# Side-chain replacements in a minibinder against S-adenosyl-L-homocysteine hydrolase

The target was S-adenosyl-L-homocysteine hydrolase.

Target sequence: MKSIAKLAAVLAAVSTLATFPQTAIAGATDDAAKLRRLDIMLMVSSLRCRFGPDNFQADYSRFATNHSPTMGQAFRTMQADYVARMGPARAKKALDTVSVGMANQYGQGHPWLGCSELKAMTKDLAATQDRARLVAAADEVLADRPAQFASRR

Starting minibinder: DLLKELLKDMEVEAILNDDDDGVVPALVFRLKGDDAKEKLEELKKELEKLVDDDDDDDDVEIEDVVPDGDEWKVTVTFSDSDQLFNFMRKYLSQ

Computed backbone of the complex, before any changes:
């Protein structure tokens, strides 16, 4: 049995759950998603760019090693948020869809960064210890964020 | 090492693959040329060794080398995208 009662329950649940713990971690979840996107983008780009003079697999390997704790925590934060919002089965499906979609998108090429720019960025980001700089770099390379619609804005 | 040499000329693609249990993530390795089948069979054997030696890769499945138009391909399937990216990071990003 479903229909009208389902809509009322969804509205009430969203109101009560969003008051305290979700507000406290909203920025951390956004940053976690950016860091995961950055990692996926650099990973698949290093594989795509291996065929030329700007092969940067060694630089990505150093980036991944140096930031392993940061990237692991970002994934766990994002995963926990998805599980909390939609349950483990739907969270898995959503994460798989979004993550493979990003890999396909950047595996075909970055919209405005070539292999030489991605190599230079990866070398620089591998050398930094500043998490905020990683988040800022993610913002720059993910500039094609979806537009928000008027009903949501 | 041998894995790097095998991957040198191959195309690698991430996909969502249809399965009896639903849609699962996969990596597809493709190669053209007269020795493409042999190189992909060699890749499959190397990946099977690496996956068998690692407890974290229990759900990784490597399918048979098959023709795909004028190319050959081998597909590796995963239970989720985290396993796919751990596999890429572990074996393909060196």
């Amino acid at each position: 049995m479903k229909s009208i009662a389902k809509l009322a329950a969804v509205l009430a649940a969203v109101s009560t759950l969003a008051t305290f713990p979700q507000t406290a971690i909203a920025g951390a979840t956004d940053d976690a998603a950016k860091l995961r996107r950055l990692d996926i983008m650099l990973m698949v780009s290093s594989l795509r760019c291996r065929f030329g003079p700007d092969n940067f697999q060694a630089d990505y390997s150093r980036f991944a090693t140096n930031h392993s704790p940061t990237m692991g925590q970002a994934f766990r934060t994002m995963q926990a948020d998805y599980v909390a919002r939609m349950g483990p089965a739907r969270a898995k499906k959503a994460l798989d869809t979004v993550s493979v979609g990003m890999a396909n998108q950047y595996g075909q090429g970055h919209p405005w960064l070539g292999c030489s720019e991605l190599k230079a960025m990866t070398k620089d980001l591998a050398a930094t210890q500043d998490r905020a700089r990683l988040v800022a770099a993610a913002d720059e390379v993910l500039a094609d964020r979806p537009a928000q619609f008027a009903s949501r804005r | 090492d041998l894995l790097k040499e095998l991957l040198k000329d191959m195309e690698v693609e991430a996909i969502l693959n249809d399965d009896d249990d639903g849609v699962v993530p996969a990596l597809v390795f493709r190669l053209k040329g007269d020795d493409a089948k042999e190189k992909l069979e060699e890749l499959k054997k190397e990946l099977e060794k690496l996956v068998d030696d690692d407890d974290d890769d229990d759900d990784v499945e490597i399918e048979d080398v098959v023709p795909d138009g004028d190319e050959w391909k081998v597909t590796v399937t995963f239970s989720d995208s985290d396993q796919l990216f751990n596999f890429m990071r572990k074996y393909l990003s060196q």

All structures and effects on binding were computed from predictions of the interface, and none was measured.

## Round 1: D80S

The starting design served as the first template. Its loop residue D80, which rested against target K92, became serine. Predicted binding rose, and the variant became the template. S80 only grazed target K92 and D96, while binder P25 gained contact with V100. Removing a negative charge near D96 may have eased repulsion.

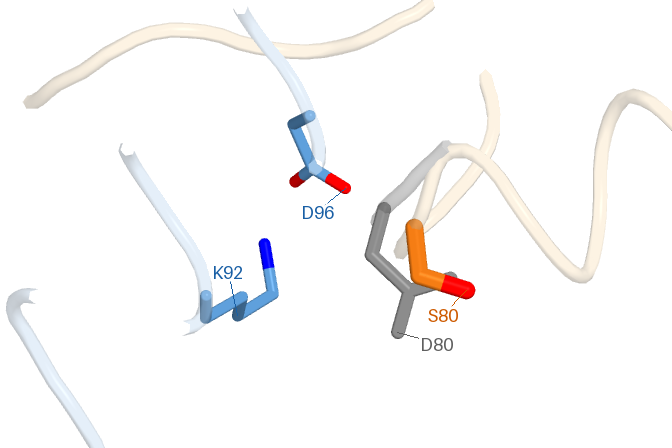
D80S beside target K92 and D96, with the old side chain gray, the new one orange and target residues blue. In every panel, a dashed line is a polar contact in that particular model; the text follows the consensus of the predictions, so the two can differ.

## Round 2: D82W+F85R+R89K

In the binder's third helix, D82 and R89 formed salt bridges with target R36 and D39, respectively, and F85 lay against I40, M43, S99 and A103. Judged against the template, the variant's predicted hold was far looser. It could not be placed reliably on the target. A charge at F85's largely nonpolar site was a plausible cause, although no replacement was isolated.

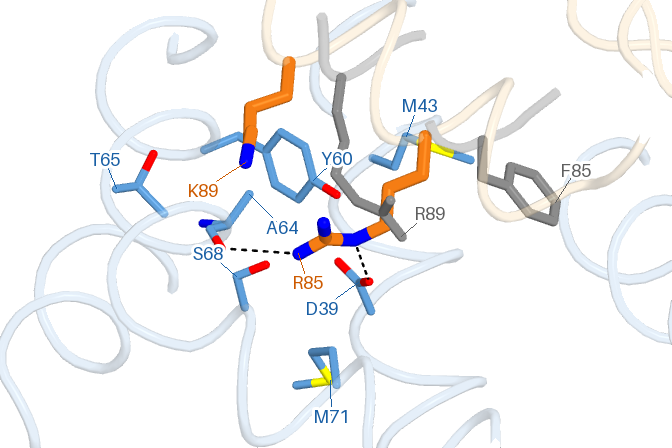
F85R and R89K, with target residues including D39, M43 and Y60.

## Round 3: M10Q

Binder loop residue M10 hydrogen-bonded through its backbone to target R50. In the modelled complex, the glutamine variant bound less favorably than the template. That bond survived, but the backbone bond from binder A14 to target N104 disappeared, suggesting that methionine helped position the adjoining strand.

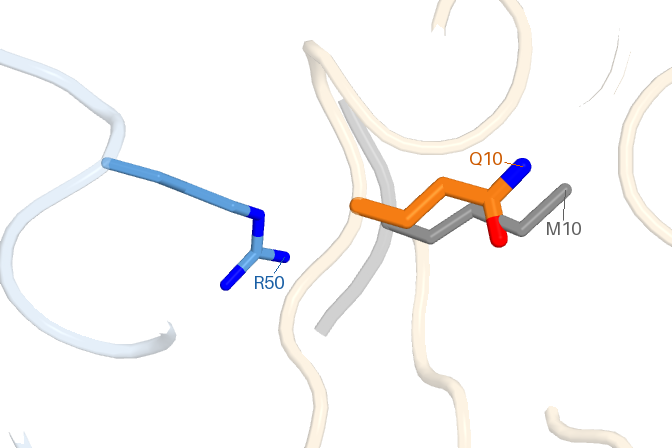
M10Q beside target R50.

## Round 4: L16E+M88L

L16, in the binder's first strand, touched target T97 and V100, while helical M88 touched M43 and V44. Following both replacements, the complex was predicted to be less stable. E16 made no lasting contact, L88 exchanged V44 for L47, and binder L7 and M10 lost their backbone bonds to R50. Glutamate probably suited the surface around V100 poorly, but M88L may also have contributed.

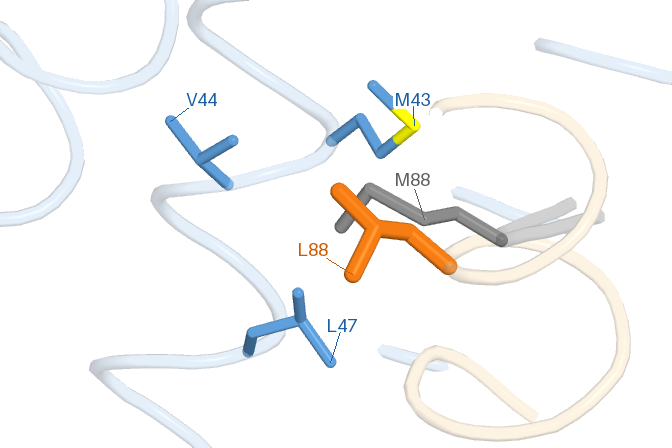
M88L with target M43, V44 and L47.

## Round 5: L16F+S81H

Aromatic rings replaced binder L16, against target T97 and V100, and S81, a third-helix residue bonded to D96 through both backbone and side chain. The computed binding outlook was strongly negative. H81 retained those bonds, but F16 moved to A103 and the binder shifted, losing backbone bonds to R50 and N104. Binder D82 also approached the like-charged D96. Either ring could have crowded the interface.

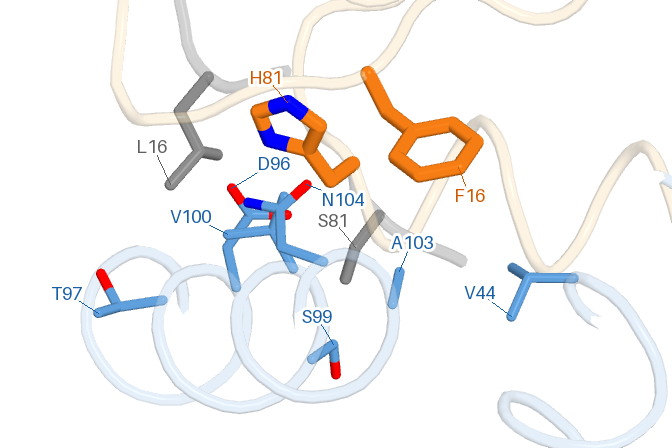
S81H and L16F, with target residues including D96, V100 and A103.

## Round 6: S93K

S93, near the end of the binder's third helix, lay against target Y60. With lysine there, predicted binding dropped. K93 merely brushed Q57 and S61, and binder P25 lost V100. The charged side chain apparently offered no substitute for the contact with Y60's ring.

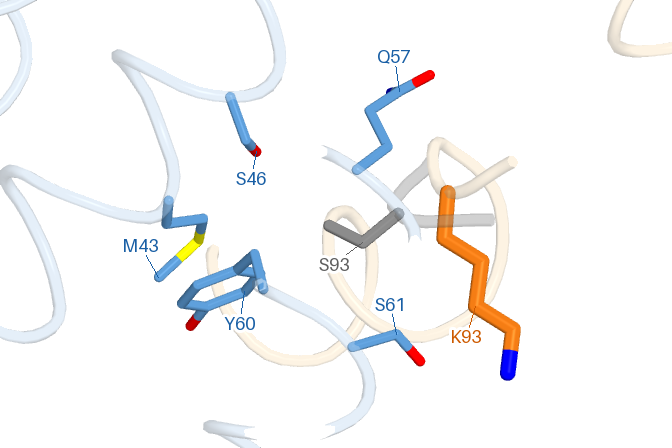
S93K with target residues including Q57, Y60 and S61.

## Round 7: F85Y

This replacement added a hydroxyl to binder F85, whose ring touched target I40, M43, S99 and A103. The variant's modelled hold was much looser than the template's. Y85 kept I40 and M43, reached R36 and hydrogen-bonded to D39, but left S99 and A103. Satisfying the hydroxyl seemingly drew the ring out of position, at a cost the new bond did not repay.

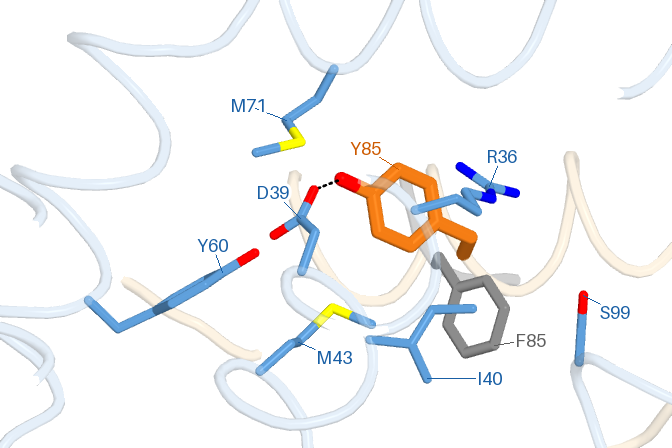
F85Y with target residues including R36, D39, I40 and M43.

## Round 8: D82Y+M88F+R89I

Binder D82 paired with target R36 and touched F75, M88 met M43 and V44, and R89 paired with D39 and touched M43. The variant was computed to bind less favorably than the template. F88 added L47, Y82 kept F75 and I89 kept M43, but both salt bridges vanished. Added nonpolar contact may have failed to compensate, though the individual effects remained unresolved.

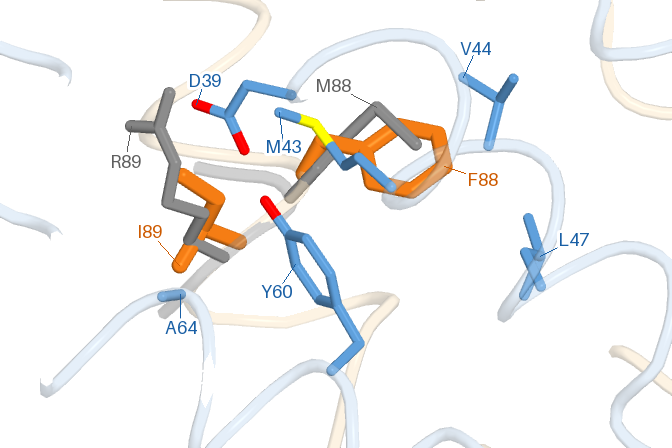
R89I and M88F, with target residues including D39, M43, V44 and L47.

## Round 9: L16K+P25H

Binder L16 covered target T97 and V100, and P25, in the second strand, touched D96 and V100. After these replacements, predicted stability of the complex fell steeply. No dependable binding arrangement emerged. Exchanging both nonpolar neighbors of V100 for polar residues probably disrupted that patch.

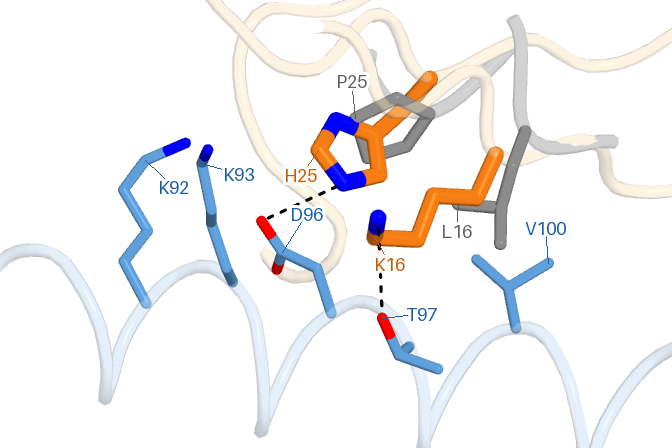
L16K and P25H, with target residues including D96, T97 and V100.

## Round 10: S81H

Binder S81, hydrogen-bonded to target D96, was now replaced alone. The predicted outlook for binding was sharply negative. H81 kept its bonds to D96, added one to R36 and touched L95 and S99, so lost contacts did not explain the result. The ring may have been too bulky, and this replacement could by itself have accounted for round 5.

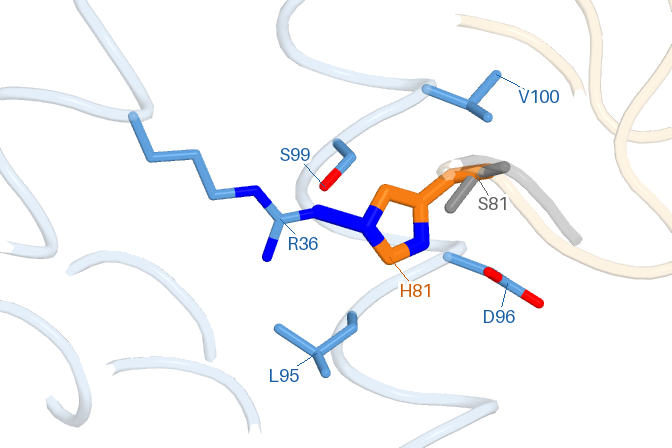
S81H with target residues including R36, L95, D96 and S99.

## Round 11: L7I+S93L+Q94N

In the binder, first-helix L7 bonded through its backbone to target R50, S93 touched Y60, and terminal Q94 skimmed Q57 and S61. Predicted binding rose, and all three replacements entered the template. I7 preserved the R50 bond and N94 had no persistent contact, while L93 reached M43, L47, Q57 and Y60. Filling this largely hydrophobic site was the likeliest explanation, although S93L was not tested alone.

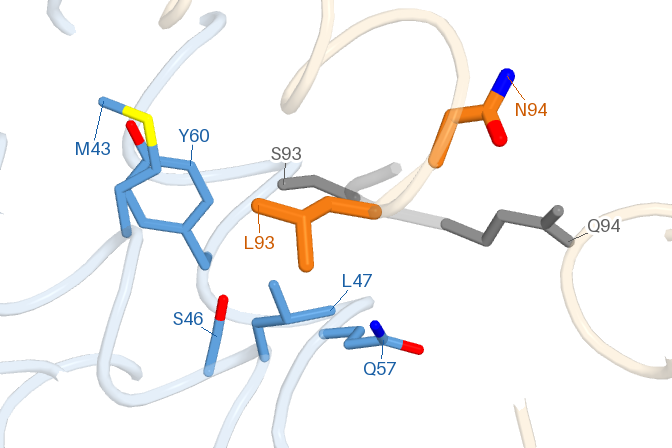
S93L and Q94N, with target residues including M43, L47, Q57 and Y60.

## Round 12: D19S+L93I

Binder loop residue D19 had no regular target partner, whereas L93 touched M43, L47, Q57 and Y60. The variant's computed hold was firmer, making it the template. S19 remained unengaged, and I93 gave up L47, which binder M88 picked up. Isoleucine's branching may have improved the shared fit, though removing D19's charge could also have mattered.

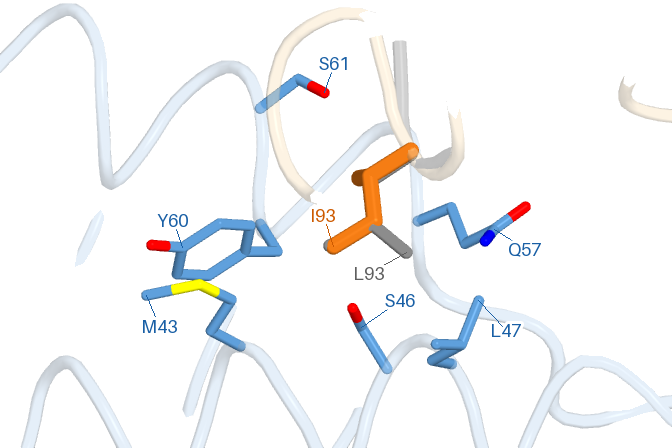
L93I with target residues including M43, L47, Q57 and Y60.

## Round 13: D82T

Threonine replaced binder D82, which formed a salt bridge with target R36 and touched F75. In the model, the variant bound about as favorably as the template, which was retained. T82 lost the bridge and scarcely reached F75. These contacts thus appeared dispensable, perhaps because water competes effectively for exposed charges.

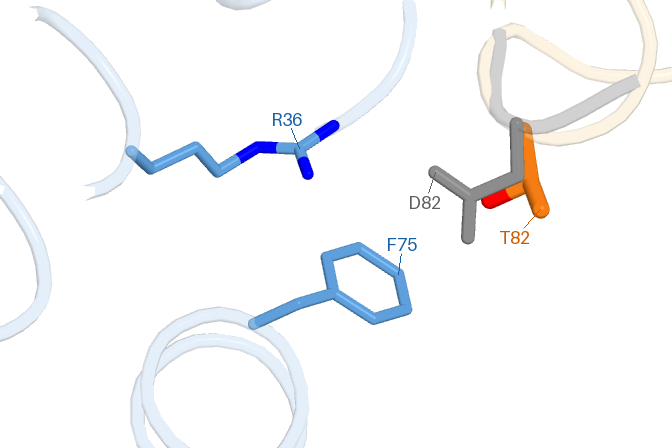
D82T with target R36 and F75.

## Round 14: A14I+D18A+I93L

In the binder's first strand, A14 touched target A103 and bonded to N104, while D18 had no consistent partner. I93 met M43, Q57 and Y60. Following the replacements, the modelled complex was less stable. I14 added V44 and L93 regained L47, but binder M88 lost both, and E13 lost its hydrogen bond to N104. The new side chains may have displaced M88, although neither was isolated.

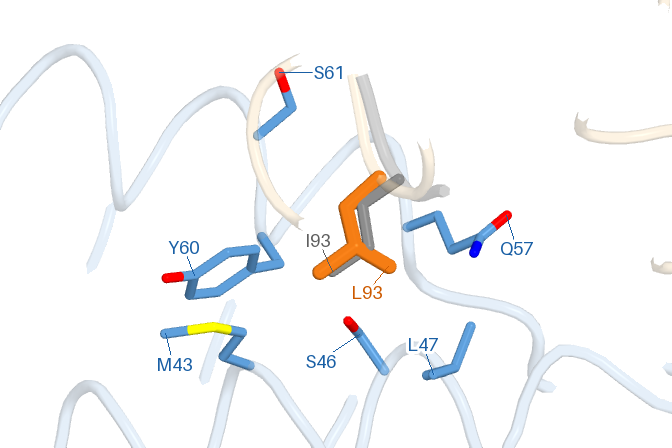
I93L with target residues including M43, L47, Q57 and Y60.

## Round 15: N17K+D18A+S81A

Binder strand residues N17 and D18 made no sustained target contact, while S81 bonded twice to D96. The predicted binding outlook was roughly neutral, and the template stood. K17 and A18 stayed unengaged, and A81 kept the backbone bond and close contact with D96. Together with round 10, this suggested that small size mattered more at position 81 than the hydroxyl.

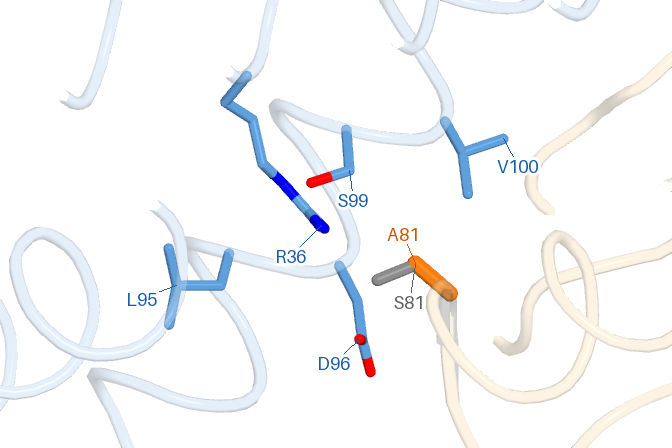
S81A with target residues including L95, D96 and S99.

## The final design and the target's preferences

The best design came from round 12 and carried L7I+D19S+D80S+S93I+Q94N. Its interface was modelled with confidence, and its predicted binding far exceeded that of the starting design.

Final sequence: DLLKELIKDMEVEAILNDSDDGVVPALVFRLKGDDAKEKLEELKKELEKLVDDDDDDDDVEIEDVVPDGDEWKVTVTFSSSDQLFNFMRKYLIN

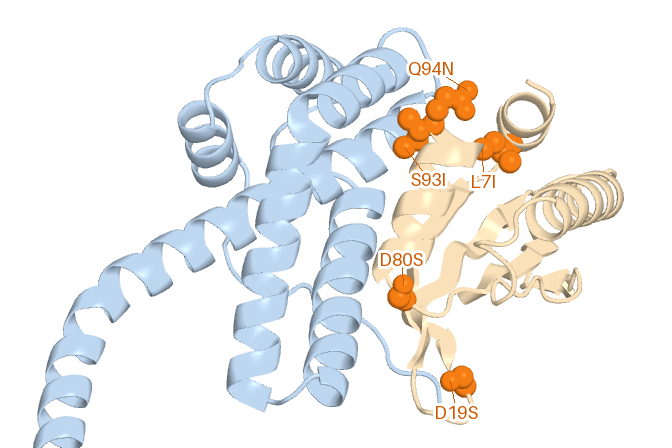
The final complex, with the target pale blue, the binder pale orange and side chains that differ from the start as orange spheres.

The predictions favored a nonpolar face on the binder's third helix: phenylalanine at 85 against target I40, M43, S99 and A103, methionine at 88 against M43, V44 and L47, and a branched aliphatic residue at 93 beside Y60. The best design also kept nonpolar L16 and P25 against target V100, and backbone bonds from I7 and M10 to R50 and from A14 to N104. Methionine was preferred to glutamine at 10.

Beside target D96, the predictions favored serine over aspartate at binder position 80, and serine or alanine at 81. The salt bridge from binder D82 appeared optional, while that from R89 to target D39 was retained but never tested alone. The clearest things to avoid were histidine at 81, tyrosine at 85 and lysine at 93, with combined replacements also arguing against charge at 16 or 85.